User: The target is tbc-8, a Rab GTPase-activating protein from Caenorhabditis elegans. Its site is mostly helical and rich in charged residues.

Target sequence: INTKEVRRMAWPYLLGLFEWNESPESRLEQFTSQYWQDIEEWRVLEAEVRRRDEEAFRAARARKAASPVREESCDVFEDPNEPTCSQHYDRENLITLFRANLHRIDKDVERCDRNLMFFSNKDNLESLRRVMYTYVRRNLEEGYTQGMCDLLAPLLVTFEDEALTLECFSLLMLRQRGKFPQRPGMSKCLLNLRSLIQVVDPQIYALISDIDYAQALSFAFRWFLLDFKRELSYECTYKVWEVIWAAQ

Starting nanobody: EVQLVESGGRLVRTGGSLRLSCAASGFTFDWYAMGWFRQAPGKEREVVAAISWSGDSTWHADFVKGRFTISRDNAKNTVYLQMNSLKPEDTAVYYCAADFSYAEDLYTPSAYDYWGQGTQVTVSS

Predicted structure:
Amino acid sequence: INTKEVRRMAWPYLLGLFEWNESPESRLEQFTSQYWQDIEEWRVLEAEVRRRDEEAFRAARARKAASPVREESCDVFEDPNEPTCSQHYDRENLITLFRANLHRIDKDVERCDRNLMFFSNKDNLESLRRVMYTYVRRNLEEGYTQGMCDLLAPLLVTFEDEALTLECFSLLMLRQRGKFPQRPGMSKCLLNLRSLIQVVDPQIYALISDIDYAQALSFAFRWFLLDFKRELSYECTYKVWEVIWAAQ
Amino acid sequence: EVQLVESGGRLVRTGGSLRLSCAASGFTFDWYAMGWFRQAPGKEREVVAAISWSGDSTWHADFVKGRFTISRDNAKNTVYLQMNSLKPEDTAVYYCAADFSYAEDLYTPSAYDYWGQGTQVTVSS
């Protein structure tokens, strides 16, 4: 029994997607069906974004031709002639937020975990992009934060199933919500991670013990930890995650 | 990471023609409206032309209308400025710029997210 197959079976239960007495088959089918429905939805939204970008260009051109515009910074996509008394612009706000997040995702996917053979295949990079787009569409208030692709990638490599990966990643993000950028708890999380590394792999702990994990900028340092030893760093990281997940 | 690289600027005679190119990398080019700006010594940077993400809609400043044409090739991630009937007052450093969110306007430099380093165009009398 190889470790990857064991992780594929165990990680959904450790993350809390399935109860330990649950037979998951019908839920897996539901996840897959919902995943592709979500993709169909944001593809429609993407097309709307493109149409609105063309219309916004034409509107800006028309405003210049009619008279000088004195207006300072306005809300994105808001036309002064639109009925501003109805401030229910959730759709326009959604389009603006989604487009900005897609750009951030594309940028990170291009450079995410290039040391892994899995991502030398373009189809697998496209899978990573689709899952991340879908996650961010579900979670636009949170949005995309640099480094999310680095957490998503090991799950996709392990599961090789986009829908299952999305559901597990969503639960991971819920558990880790205060542990990612701009949260006061990040330093404590990194100190706990350092302590767990000391238990799991004292040789790696000795290599990194001179680095102060209490600093608020340690998110980039987690990426640095993954670069120490290609195979060992990834395996050590997975063992630390499994301990954390089991303790919760 | 993001790069916009202009090329094609050189010395030309009055009445001559010149084509500027701007090669884009490090971002999804066909999501962006593009603009050409110019800055003569001692003057503020001013918009010359702008083009929508698809290339279907364009705008040109009145001082270049009929002489300059903006275009783009999304397959090559490149925006162009064809400059005809050049005049000495067209002498400037020409910059390309990318604008993701152009609900504000297409004419103010602060509306553009990414900028090139510029290419010098000099028109001799």

How do they meet?

Expert: All structures and outcomes here are computed, with no experiment behind them. Numbering is sequential along each chain, not an antibody scheme. The binder's CDR2 hydrogen-bonds to target Glu54 and rests against Phe57, CDR1 meets target Arg50, and CDR3 reaches target Ala60 and Lys64.

User: For the first round, say whether S54K/Y107D hurts or helps binding.

Expert: It hurts badly in the prediction, so the start remains the incumbent. Binder Ser54 hydrogen-bonds to target Glu54, while binder Tyr107 lies against target Ala60 and Lys64. With both replaced by charged residues, no reliable pose emerges to show which swap is responsible.

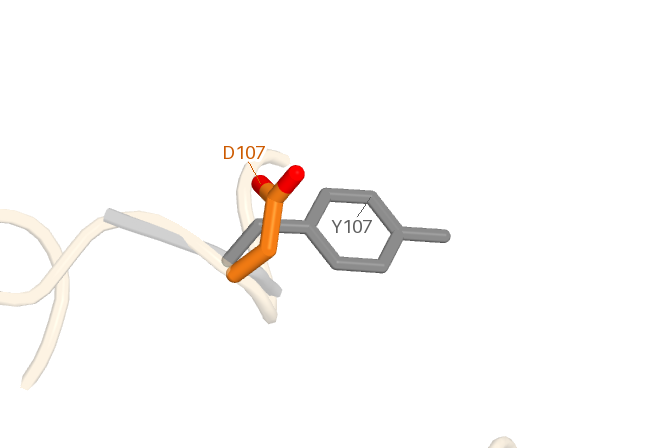
Y107D, with the old binder overlaid on the new pose, old side chain gray and new orange; target residues, otherwise blue, are too distant to draw. Dashes in these pictures mark polar contacts in a single prediction; the text goes by what most predictions agree on, which may be fewer bonds.

User: I'm worried A33T/A103G might wreck binding. Should I be?

Expert: No, predicted binding improves greatly, making this the incumbent. In CDR1, Thr33 packs against target Phe57, which alanine only grazes. Gly103 makes little contact but may let CDR3 settle differently. Binder Tyr32 and Tyr102 gain hydrogen bonds to target Glu110 and Asp106, respectively. Neither swap can take sole credit.

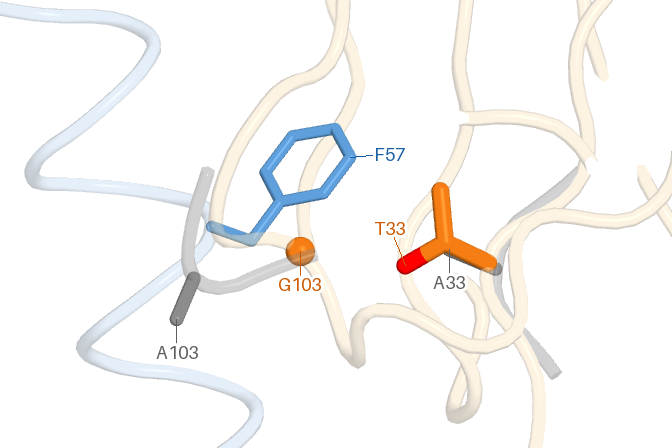
A33T/A103G beside target Phe57, with the old binder overlaid on the new pose.

User: Does binding survive T33A/D56G intact?

Expert: No, it is predicted to weaken. Binder Ala33 still meets target Phe57, and Gly56 removes a CDR2 negative charge near target Glu54, so local contacts explain little. Farther away, binder Tyr32 and Phe100 lose hold of target Glu110, which may matter more.

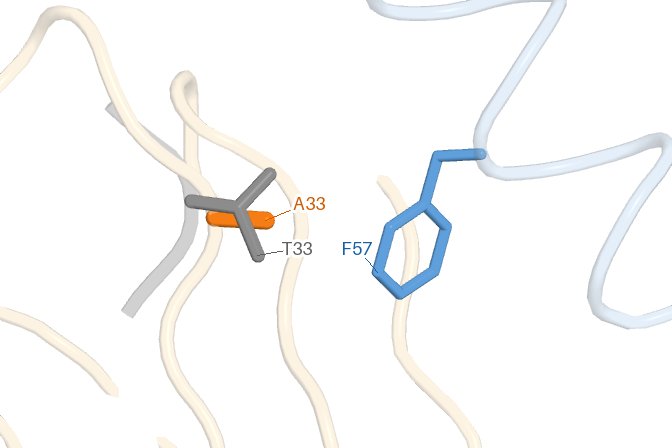
T33A beside target Phe57.

User: Any binding benefit from W31Y/I51W/S52Y?

Expert: None; it is a large predicted liability, with no trustworthy pose. In the incumbent, Trp31 leans on target Arg50, Ile51 grazes target Phe57, and Ser52 hydrogen-bonds to target Glu54. Two bulky rings may crowd CDR2, though no swap is isolated.

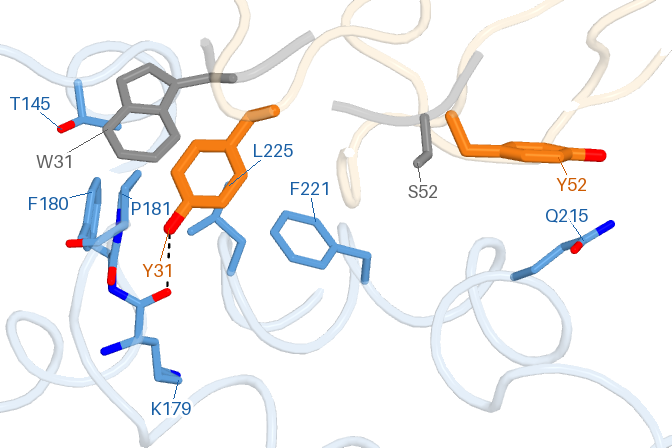
W31Y/S52Y, with the old binder overlaid on the new pose, near target Lys179, Phe180 and Phe221.

User: Would W53K/S57T/Y102K make a stronger or weaker binder?

Expert: Much weaker, as modelled. Binder Lys53 forms a salt bridge with target Asp53 but gives up tryptophan's contacts with target Arg50 and Glu54. Binder Thr57 keeps serine's hydrogen bonds. Binder Lys102 loses the bond to target Asp106 and sits near positive target Arg99. Losing the aromatics is plausibly the cost.

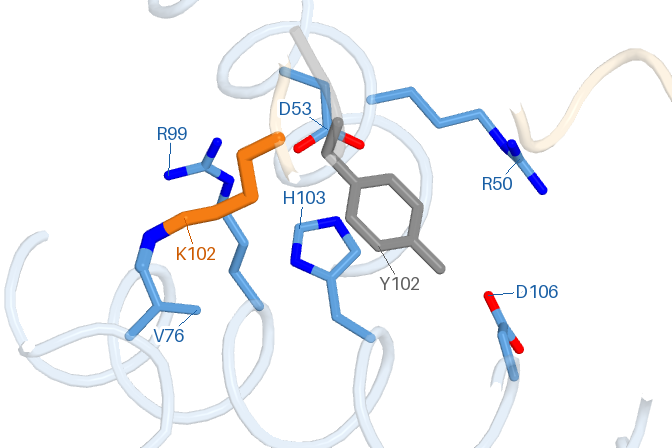
Y102K among target Asp53, Val76, Arg99, His103 and Asp106.

User: Does G26E/T28R/T33A hurt or help?

Expert: Neither, by prediction, so the incumbent stays. In CDR1, Arg28 trades threonine's hydrogen bonds for a salt bridge with target Glu126, close to like-charged Arg129. Binder Glu26 loses glycine's backbone bond to target Arg114, and binder Ala33 only brushes target Phe57. Gains and losses may cancel.

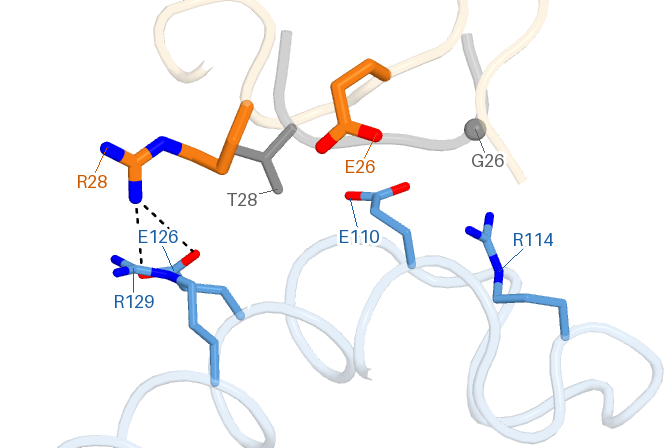
G26E/T28R with target Glu110, Arg114, Glu126 and Arg129.

User: Should I worry that T28R/T33A/Y107W might wreck binding?

Expert: No, it is expected to enhance it, and becomes the incumbent. In CDR3, Trp107 spreads across target Ala60, Arg61 and Lys64, where tyrosine holds only Ala60. A broader ring plausibly suits the hydrocarbon stems of arginine and lysine. Binder Arg28 lies against target Glu126, and binder Ala33 against target Phe57. The previous round points toward Trp107, but leaving out G26E could also contribute.

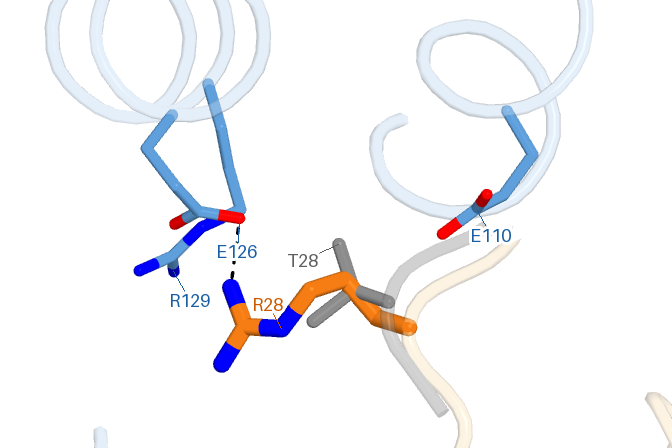
T28R with target Glu110, Glu126 and Arg129.

User: Does binding come through Y32H/F100E/L106F intact?

Expert: Yes, predicted binding is about level, and the incumbent stays. Binder His32 gains a hydrogen bond to target Glu110, and binder Phe106 extends from target Phe57 to Ala60 and Arg61. However, binder Glu100 gives up packing against target Lys107 and approaches negative Glu110, perhaps offsetting those gains.

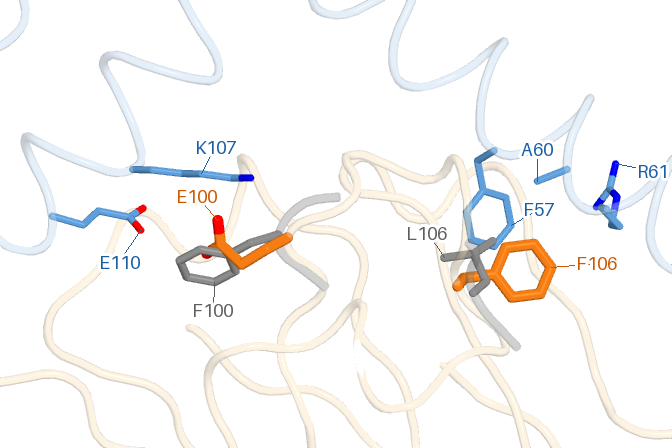
F100E/L106F with target Phe57, Ala60, Arg61, Lys107 and Glu110.

User: Any benefit from W31R/W107Y?

Expert: No predicted benefit or harm, so neither is kept. Binder Arg31 gains a salt bridge with target Glu46 but sits near positive Arg50 and Arg129. Binder Tyr107 exchanges some packing for hydrogen bonds to the target backbone at Ala60 and Arg61. Both look like trade-offs.

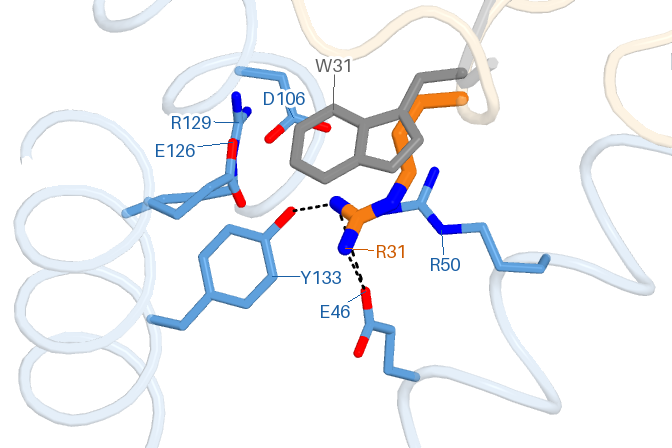
W31R among target Glu46, Arg50, Arg129 and Tyr133.

User: With A98R/F100E, would you call the binder stronger or weaker?

Expert: Stronger, as computed, and it becomes the incumbent. In CDR3, Ala98 has no steady contact, whereas Arg98 forms a salt bridge with target Glu110. Binder Glu100 replaces packing against target Lys107 with another salt bridge. Since Glu100 earlier sits near a like charge without that bridge, the two swaps may work as a pair.

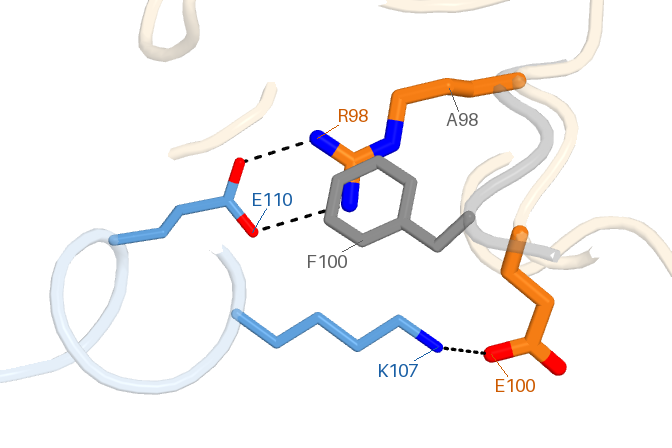
A98R/F100E with target Lys107 and Glu110.

User: Say whether F27Y hurts or helps.

Expert: Neither, in the prediction, and it is not kept. Either ring at this CDR1 position only skims target Glu110, so the added hydroxyl appears to have little to do.

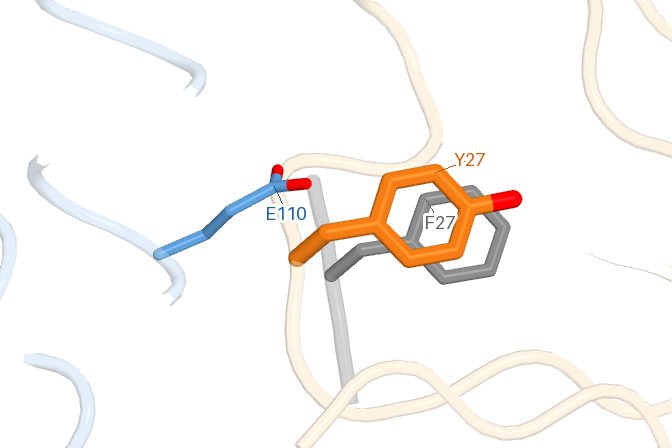
F27Y beside target Glu110.

User: I'm worried about W31F/L106F. Should I be?

Expert: No, it seems to leave predicted binding alone; the incumbent stays. Binder Phe31 keeps target Arg50 and exchanges Glu46 for Asp106 and Arg129. Binder Phe106 adds target Arg61 to leucine's contacts, yet the wider packing brings no clear gain.

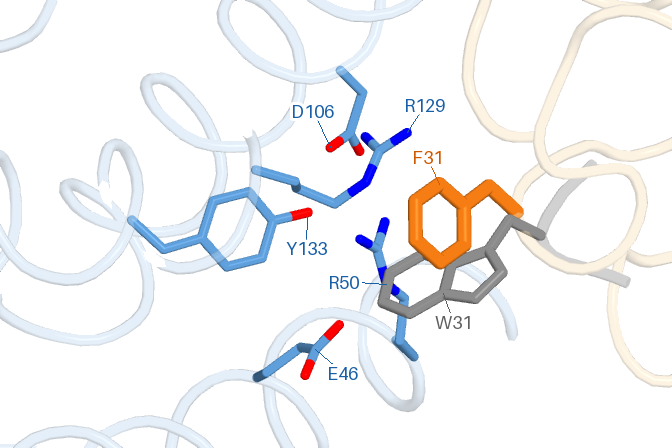
W31F among target Glu46, Arg50, Asp106, Arg129 and Tyr133.

User: Does binding survive W31F alone?

Expert: Yes, and it is predicted to improve slightly, so the swap is kept. Binder Phe31 again meets target Arg50, Asp106 and Arg129, while binder Arg28 moves its salt bridge from target Asp106 to Glu126. The smaller ring may fit a little better, and the previous round suggests L106F adds nothing.

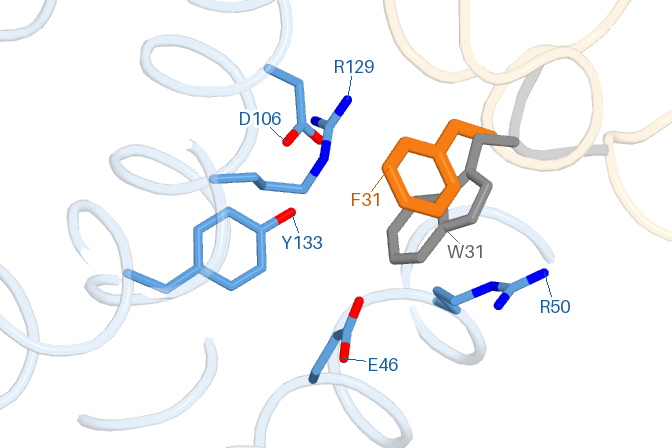
W31F with target Glu46, Arg50, Asp106, Arg129 and Tyr133.

User: Any binding benefit from R98Y/G103L?

Expert: None; predicted binding falls sharply. Binder Tyr98 loses the salt bridge to target Glu110 and finds no steady replacement. Binder Leu103 merely brushes target Ala60 and Arg99, and may restrict CDR3 where glycine allows freedom. Either swap could be responsible.

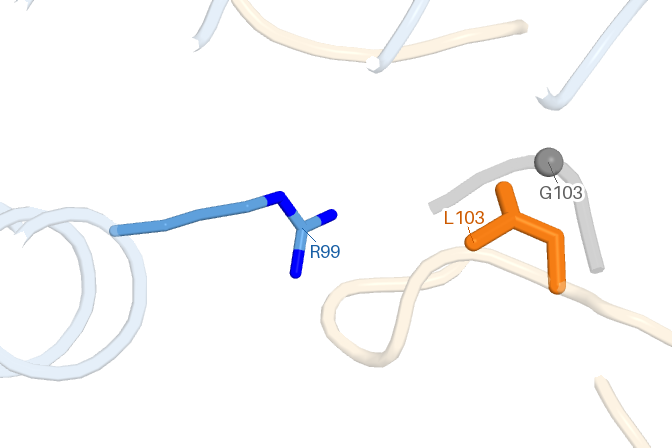
G103L near target Arg99, with the old binder overlaid on the new pose.

User: Which design comes out best?

Expert: The incumbent carrying T28R/W31F/A98R/F100E/A103G/Y107W. It is predicted to bind far better than the start, with a confidently modelled interface.

Final sequence: EVQLVESGGRLVRTGGSLRLSCAASGFRFDFYAMGWFRQAPGKEREVVAAISWSGDSTWHADFVKGRFTISRDNAKNTVYLQMNSLKPEDTAVYYCARDESYGEDLWTPSAYDYWGQGTQVTVSS

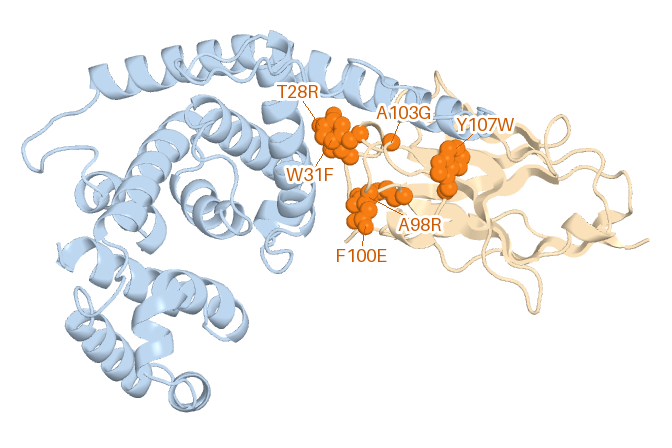
The whole final complex, target pale blue and binder pale orange, with side chains that differ from the start as orange spheres.

User: What does this target want from a binder?

Expert: The predictions favor keeping small hydrogen-bonding residues, binder Ser52, Ser54 and Ser57, around target Glu54, with binder Ala33 and Leu106 against target Phe57. They favor aromatics along the helices: binder Phe31 and Trp53 at target Arg50, binder Tyr102 at target His103, and binder Trp107 across target Ala60, Arg61 and Lys64. They also favor complementary charges, binder Arg98 and Glu100 facing target Glu110 and Lys107, and probably glycine at binder position 103.

They disfavor designs with bulk at binder positions 51, 52 and 103, lysine at 53, 54 and 102, tyrosine at 98, or aspartate at 107. Those warnings all come from combined swaps, so each remains tentative on its own.